# Substitutions in an antibody Fv against a blue copper protein

A leucine projects from a loop of the target, a blue (type 1) copper domain-containing protein from Acetobacteraceae, and side chains of the starting antibody Fv gather around it. All structures and binding outcomes here are computed predictions, with no experimental measurement behind them.

Target sequence: MSLPPMRRRELFAGAALTLAVIPAARAATARIVIDDYAFQPMELRIAAGTAVTWENRDSSPHNVVSSATPRVFRSRTMGTGEGFSFTFAEPGTYRYFCSLHPHMQAVVMVT

Starting Fv: VH: EVQLVQSGAEVKKPGSSVKVSCKASGYTFTDYLIHWVRQAPGQGLEWIGYIVPEDGIAKYAQKFQGRVTLTSDKSTSTAYMELSSLRSEDTAVYYCARGGETGLDLRVWGQGTTVTVSS VL: DIQMTQSPSSLSASVGDRVTITCRASEHIRNYLSWYQQKPGKVPKLLIYNANKLAEGVPSRFSGSGSGTDFTLTISSLQPEDVATYYCQHDWKDPLTFGQGTRLEIK

Modelled complex:
Amino acid sequence: MSLPPMRRRELFAGAALTLAVIPAARAATARIVIDDYAFQPMELRIAAGTAVTWENRDSSPHNVVSSATPRVFRSRTMGTGEGFSFTFAEPGTYRYFCSLHPHMQAVVMVT
Amino acid sequence: EVQLVQSGAEVKKPGSSVKVSCKASGYTFTDYLIHWVRQAPGQGLEWIGYIVPEDGIAKYAQKFQGRVTLTSDKSTSTAYMELSSLRSEDTAVYYCARGGETGLDLRVWGQGTTVTVSS
Amino acid sequence: DIQMTQSPSSLSASVGDRVTITCRASEHIRNYLSWYQQKPGKVPKLLIYNANKLAEGVPSRFSGSGSGTDFTLTISSLQPEDVATYYCQHDWKDPLTFGQGTRLEIK
């Protein structure tokens, strides 16, 4: 059970005299599948604080490497069925690729 | 300057093994794959496989699966290719070459190591 | 495995000639194709990557074209120093494979 943060506007709009139990917010999660030498989806849009998990479903090994210098994230090489997770704390545009197959390019857009 | 310097020529008997080294310098060794390619006399280029130095994962062409082992040593920035059960048709020049991080293509090549297999 | 077939296997041309060499992939590889030059007794050298991009230091008489399965290397005006064997190579997926090579000679 997660409690989303209560925004001030929501509280004062409805709130004169209520004691509210604020549900715990769950961390947002998202998934990227690596299949047929591609990241799926190739463009992912998420909120800051989202944990993203990549899973390799190809028979070939792949990795996930930030295009930034210095790198913001870098996975180990993943065999079939293996995965990597990264939490995107800050808004921004995060391009990445597979360094074993550099034509495999993708982006995470964080707002 | 980015360089790949390979070990010297080898003369081997059929049935034996050879281990060729490839010493990298001028860049961060763990940032790039090392590929191995061979060329028999008068023949074309043949891809053997690659090693991922950061985590030791290797991939092999099917023809070499079971006879070749690719390894690396991060502490010495050196990649190795060991080929076992040598036959006369394994006589070739063996190259290491560096793959790309953001592309591609084999831009940096070692000088080659001649392996001669004869009885 | 993706097979790369070059044509012709060898050719002779005169200095100044326009030379074309073709490479066909057995399946669609988009533009993920490289060309290499190997002069006699030398290590291979990258000429073209991503089908049509010239590698650093490569003379502008070299160019590449094509996508999908059919690719061409062109030398607009052959020079004596272009005597070499030329190889195409894909890097679309594992395993990487080379064409069998095209040997270019001067008449």

Numbering is sequential along each chain. Binder residues are marked VH or VL, and unmarked residues belong to the target.

Initially, VH Leu33, VH Tyr50 and VH Val52 surround that leucine, Leu100. VH also reaches Arg74, Thr77 and Pro102, while VL meets Tyr37, His101 and His103. Each mutant is built on and compared with the baseline, the best design so far.

## VH aspartate 55 to glutamate, VL aspartate 94 to asparagine

Does this pair of substitutions damage the interface?

Prediction: Yes, binding likely suffers greatly. In the baseline, VH Asp55 hydrogen-bonds to the side chain and backbone of Thr77, while VL Asp94 bonds to His101 and, through its own backbone, to Tyr37. The mutant cannot be placed reliably, and the effects of lengthening one acid and neutralizing the other cannot be separated.

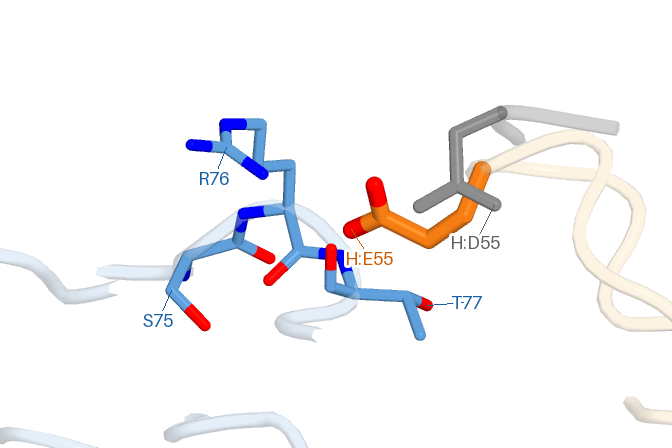
VH aspartate 55 to glutamate, overlaid on the earlier pose, with the old side chain gray, the new one orange, and target Ser75, Arg76 and Thr77 blue. Throughout, dashed lines are the polar contacts of just the one model drawn; the discussion ignores those that don't recur across predictions.

## VH aspartate 55 to tyrosine

Is the tyrosine mutant a better binder than the baseline?

Prediction: No, it is expected to be poorer. The ring rests against Arg76 and Thr77, but the hydrogen bonds to Thr77 disappear and VH Tyr50 leaves Leu100. Packing seems an inadequate replacement for those polar bonds.

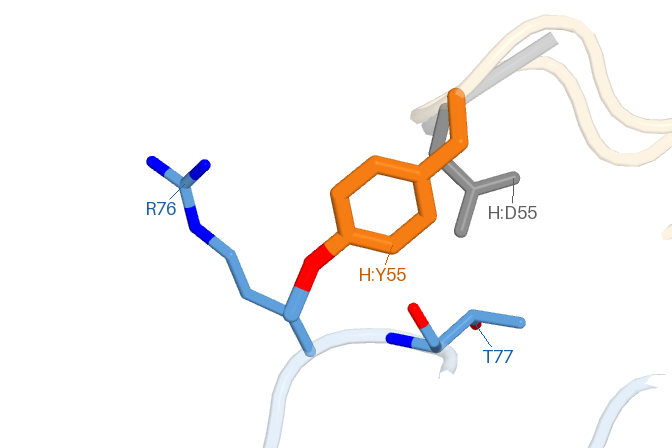
VH aspartate 55 to tyrosine near Arg76 and Thr77, with the old binder overlaid on the new pose.

## VL aspartate 94 to arginine

Does arginine here raise binding?

Prediction: It doesn't; it lowers predicted binding sharply. No dependable arrangement of the complex emerges. A long, positive side chain plausibly fits badly where a short acid bonds to His101.

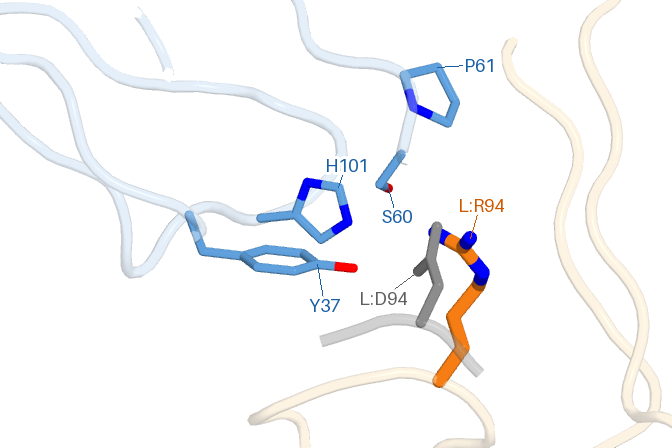
VL aspartate 94 to arginine, with Tyr37, Ser60, Pro61 and His101.

## VL aspartate 94 to proline

Would proline help or hurt the interaction?

Prediction: Hurt, severely. VL Pro94 only grazes His101 and makes no bond to Tyr37, probably because proline lacks both a polar side chain and a backbone NH. The binder shifts: VH Leu33 moves from Leu100 to Pro102, VH Tyr50 trades packing against Leu100 for a bond to its backbone, and VH Asp55 releases the Thr77 backbone.

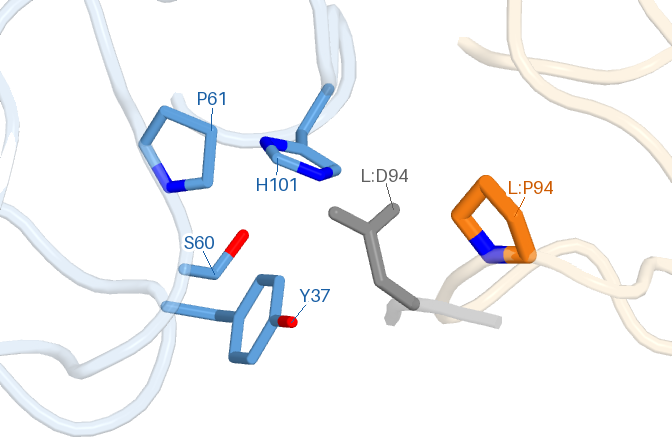
VL aspartate 94 to proline, with Tyr37, Ser60, Pro61 and His101.

## VH aspartate 55 to serine, VL aspartate 94 to tryptophan

Do these substitutions harm the interface?

Prediction: Yes, binding likely suffers badly. Both acids that bond to Thr77 and His101 are gone, and the modelled complex is too uncertain to show what replaces them. Serine may be too short or tryptophan too bulky, but neither can be blamed alone.

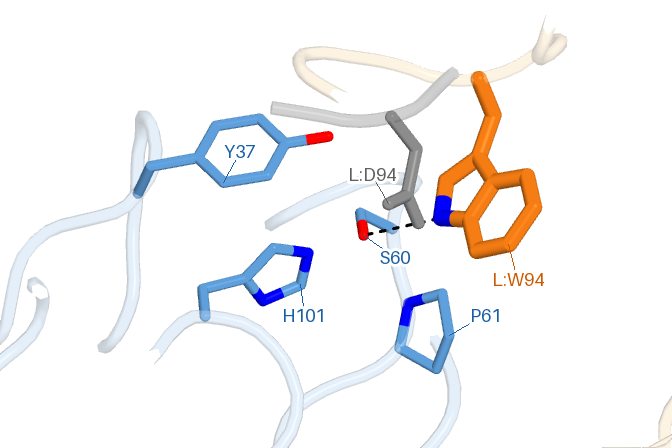
VL aspartate 94 to tryptophan, with Tyr37, Ser60, Pro61 and His101.

## VH alanine 58 to threonine, VL tryptophan 92 to leucine

Does this mutant bind better than the baseline?

Prediction: No, they are modelled as on par. VL Leu92 gives up the tryptophan's packing against Tyr37 and His103 but keeps the hydrogen bond from its own backbone to His103. VH position 58 has no lasting contact either way, and VH Ile57 gains Pro61. The large ring appears dispensable in this pairing.

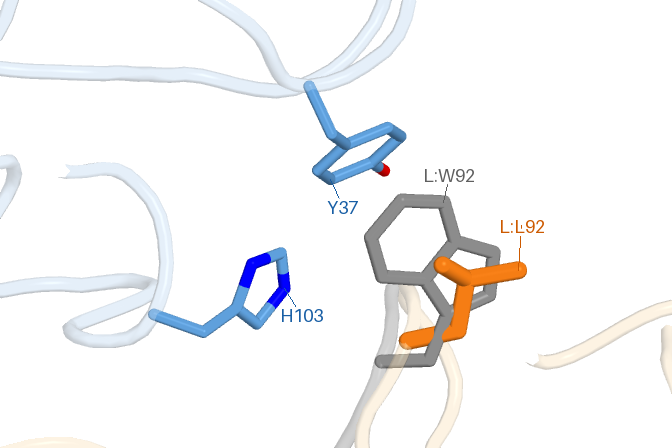
VL tryptophan 92 to leucine beside Tyr37 and His103.

## VH isoleucine 57 to tyrosine

Does this substitution strengthen binding?

Prediction: It does, in the model. Isoleucine lies against Thr77 alone, whereas tyrosine spans Thr77 and Pro61. Aromatic rings pack well against proline, which may explain the gain, although VL Lys93 also acquires a salt bridge to Asp36. This mutant becomes the baseline.

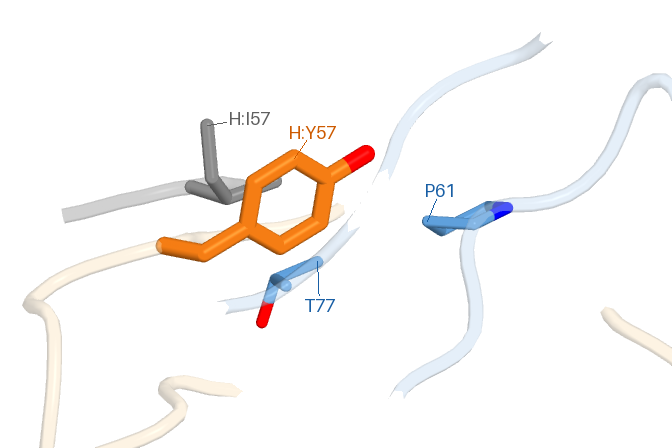
VH isoleucine 57 to tyrosine beside Pro61 and Thr77.

## VH glutamate 54 to phenylalanine

Would phenylalanine here help or hurt?

Prediction: Help. Both side chains lie against Arg74, and in the starting design the glutamate also forms a salt bridge with it. A flat ring may cover arginine's planar guanidinium group better, while costing less to remove from water. VH Phe54 joins the baseline.

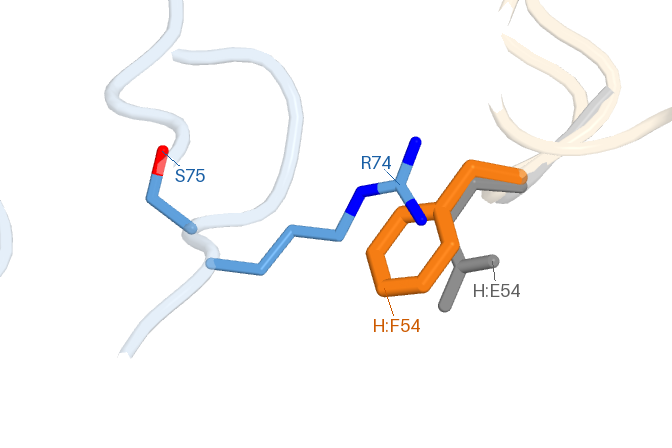
VH glutamate 54 to phenylalanine beside Arg74 and Ser75.

## VH phenylalanine 54 to tyrosine

Does adding this hydroxyl damage the interface?

Prediction: No, binding likely holds. Tyrosine rests against Arg74 as phenylalanine does, suggesting that the shared ring is what matters. The baseline keeps phenylalanine.

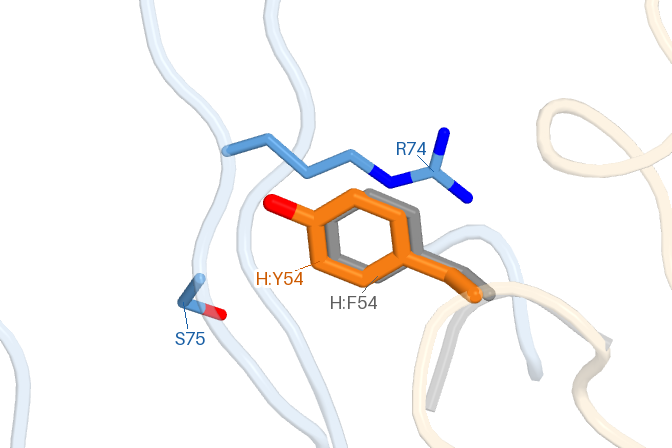
VH phenylalanine 54 to tyrosine beside Arg74 and Ser75.

## VH phenylalanine 54 to proline, VH aspartate 55 to tryptophan

Is this version a better binder than the baseline?

Prediction: No, it is expected to be far poorer. Proline loses Arg74, and tryptophan replaces the Thr77 hydrogen bonds with packing against Arg76 and Thr77. The binder moves, bringing VH Val52 to Thr77 and VH Tyr57 to Glu82. Those gains apparently cannot offset the losses, which include the backbone bond from VH Thr30 to Arg74 and the salt bridges from VH Asp31 to Arg71 and Arg74.

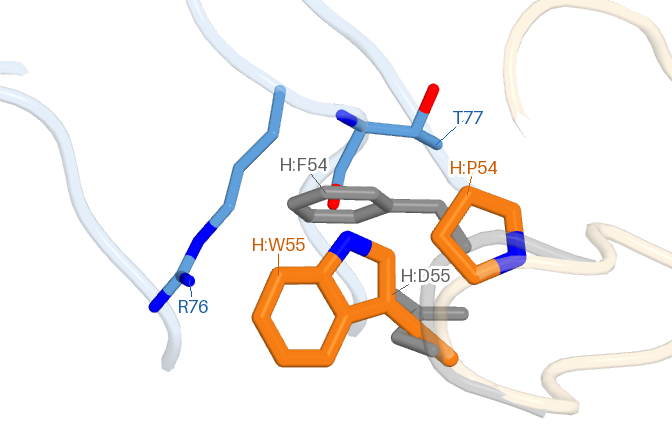
VH phenylalanine 54 to proline and VH aspartate 55 to tryptophan, with Arg76 and Thr77 and the old binder overlaid on the new pose.

## VL tyrosine 32 to histidine

Does histidine raise binding?

Prediction: It doesn't; computed binding is flat. The smaller ring still leans on His103, which seems sufficient. VL Trp92 loses Tyr37 and VL Lys93 loses Asp36, at no evident cost. Tyrosine stays.

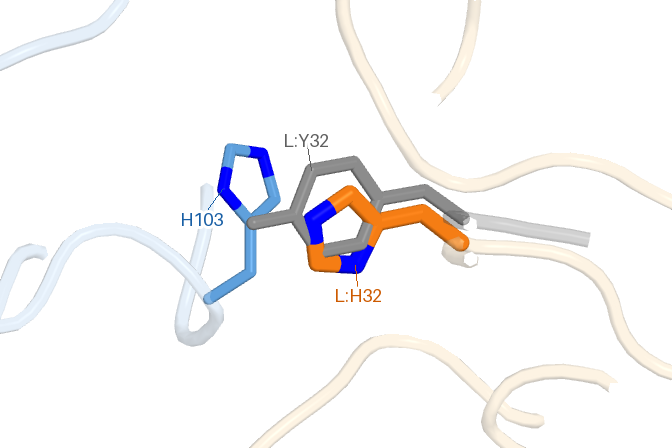
VL tyrosine 32 to histidine beside His103.

## VH glycine 103 to glutamate

Would an acid here help or hurt the interaction?

Prediction: Neither, really. Both residues merely brush Pro102, so the added charge seems to find no partner. The contacts of VL Trp92 with Tyr37 and VL Lys93 with Asp36 again drop away. Glycine is retained.

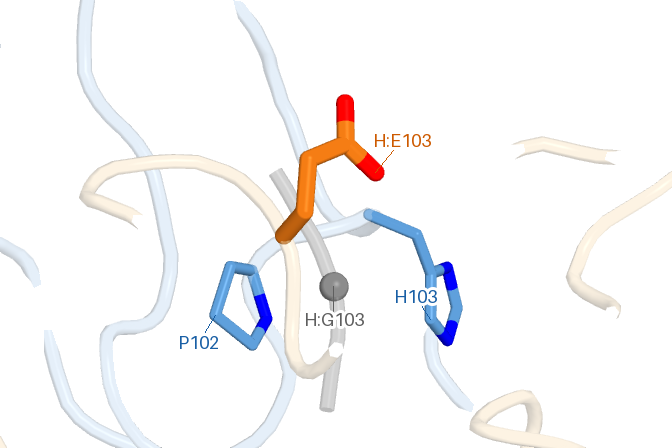
VH glycine 103 to glutamate near target Pro102 and His103.

## VH lysine 59 to isoleucine, VL aspartate 94 to serine

Does this combination weaken the interface?

Prediction: Yes, binding likely suffers. In this baseline, VL Asp94 bonds to Tyr37, Ser60 and His101, while VH Lys59 skims Ser60 and Pro61. Neither replacement keeps a stable contact. VH Asp31 gains packing against Arg71, but VH Val52 loses Leu100, VL Trp92 loses Tyr37 and VL Lys93 loses Asp36. Earlier mutants make the missing aspartate the likelier cause, though this pair does not isolate it.

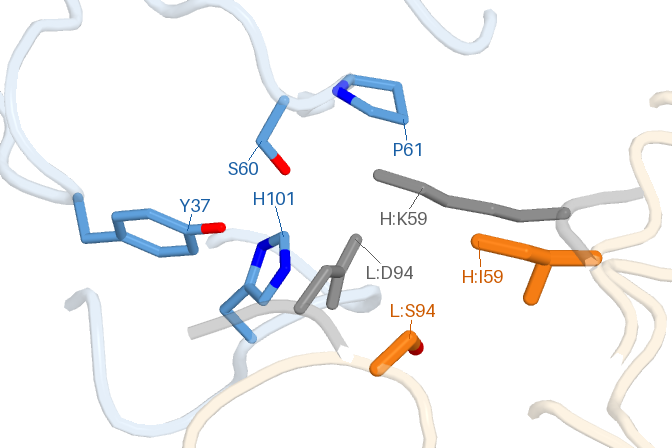
VL aspartate 94 to serine and VH lysine 59 to isoleucine, with Tyr37, Ser60, Pro61 and His101.

## VH phenylalanine 54 to glycine, VH tyrosine 57 to arginine

Does this mutant outperform the baseline?

Prediction: No, it is modelled as a much poorer binder. Glycine has no side chain to offer Arg74. Arginine keeps Thr77 and forms a salt bridge with Glu82, but gives up Pro61. VH Lys59 gains a bond to Ser60, while VH Thr30 loses Arg74, VH Asp31 loses Arg71 and VH Tyr50 loses Leu100. The new polar contacts seem unable to make up for removing both rings.

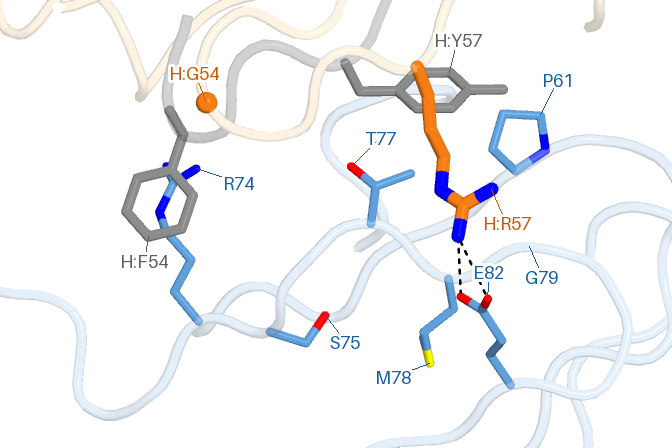
VH phenylalanine 54 to glycine and VH tyrosine 57 to arginine, with target residues including Pro61, Arg74, Thr77 and Glu82.

## VH tyrosine 57 to tryptophan

Does a larger ring raise binding?

Prediction: It doesn't; expected binding is level. Tryptophan keeps Pro61 and Thr77 and extends to Gly79, and VH Asp55 settles against Thr77. Meanwhile VH Asp31 loses Arg71 and VL Trp92 loses Tyr37, so gains and losses may cancel. Tyrosine remains.

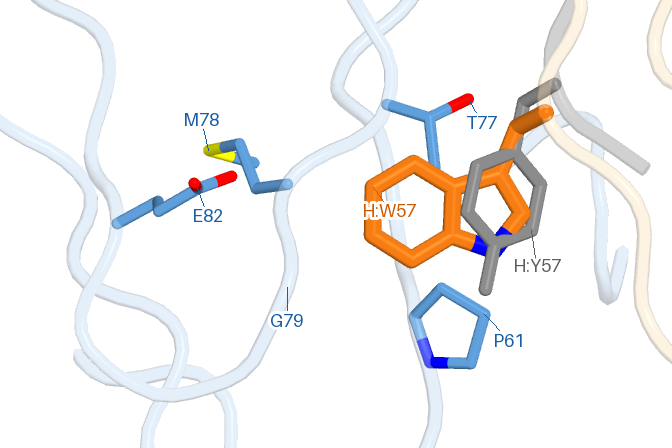
VH tyrosine 57 to tryptophan, with target residues including Pro61, Thr77 and Gly79.

## VH glutamate 101 to glycine, VH leucine 104 to glutamine

Would these substitutions help or hurt?

Prediction: Help. VH Leu104 lies against Leu100 and Pro102, whereas glutamine keeps Pro102 and hydrogen-bonds to the backbone of Ser99 and Leu100. VH position 101 only grazes Pro102 before and after, and VL Trp92 loses Tyr37. An amide can satisfy backbone groups that leucine cannot, a plausible reason for the gain, but the result belongs to the pair. Both enter the baseline.

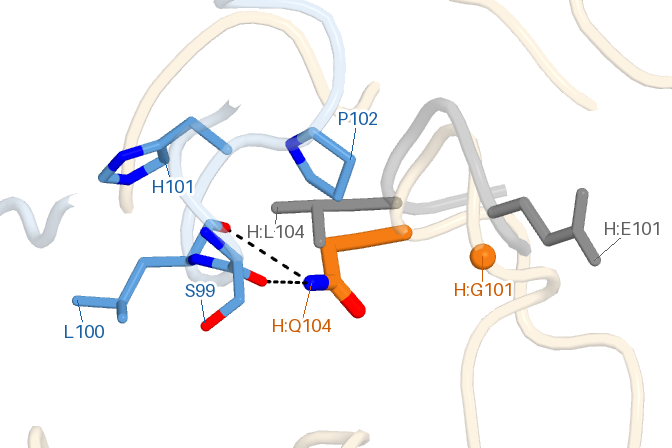
VH leucine 104 to glutamine and VH glutamate 101 to glycine, with target Ser99, Leu100, His101 and Pro102.

## VH glycine 101 to aspartate

Does aspartate here damage the interface?

Prediction: No, binding likely holds. Like glycine, it scarcely reaches Pro102, and VL Trp92 regains Tyr37. Tolerance of an acid hints that the preceding gain owes little to removing a charge. Glycine stays.

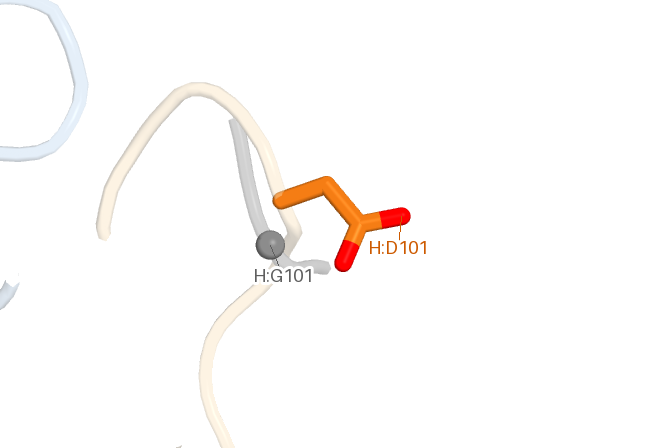
VH glycine 101 to aspartate, with no target residue near enough to draw.

## VH tyrosine 57 to phenylalanine

Is the phenylalanine mutant a better binder than the baseline?

Prediction: No, they are expected to be on par. The ring still covers Pro61 and Thr77, so the hydroxyl appears unnecessary. The baseline is unchanged.

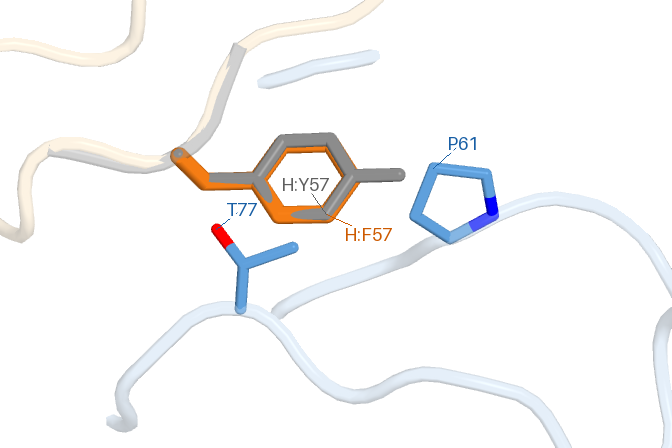
VH tyrosine 57 to phenylalanine beside Pro61 and Thr77.

## The resulting design

The best design carries four VH substitutions: glutamate 54 to phenylalanine, isoleucine 57 to tyrosine, glutamate 101 to glycine and leucine 104 to glutamine. It is predicted to bind far better than the starting Fv, with a confidently modelled interface.

Final Fv: VH: EVQLVQSGAEVKKPGSSVKVSCKASGYTFTDYLIHWVRQAPGQGLEWIGYIVPFDGYAKYAQKFQGRVTLTSDKSTSTAYMELSSLRSEDTAVYYCARGGGTGQDLRVWGQGTTVTVSS VL: DIQMTQSPSSLSASVGDRVTITCRASEHIRNYLSWYQQKPGKVPKLLIYNANKLAEGVPSRFSGSGSGTDFTLTISSLQPEDVATYYCQHDWKDPLTFGQGTRLEIK

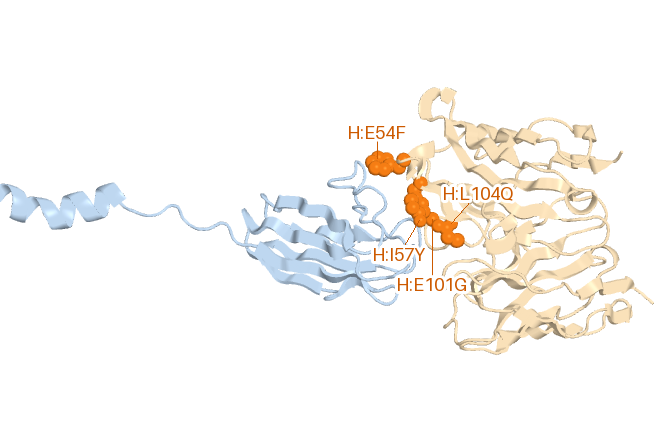
The whole final complex, with the target pale blue, the binder pale orange and side chains that differ from the start as orange spheres.

## What this target wants from a binder

The predictions favor aspartate at VL 94, facing His101 and Tyr37, and at VH 55, facing Thr77. They favor aromatic rings at VH 54 against Arg74 (phenylalanine or tyrosine) and at VH 57 across Pro61 and Thr77 (either of those or tryptophan). Glutamine at VH 104, introduced alongside glycine at VH 101, appears to suit the backbone of Ser99 and Leu100.

Around these, the favored design keeps hydrophobic packing around Leu100, an acid at VH 31 for Arg71 and Arg74, and contact with His103 through the more tolerant VL 32 and VL 92.

The predictions argue against replacing VH Asp55 or VL Asp94, since every mutant that does so fares worse. They also disfavor the combinations that put proline or glycine at VH 54. Extra bulk at VH 57 and added acids at VH 101 or VH 103 bring no predicted benefit.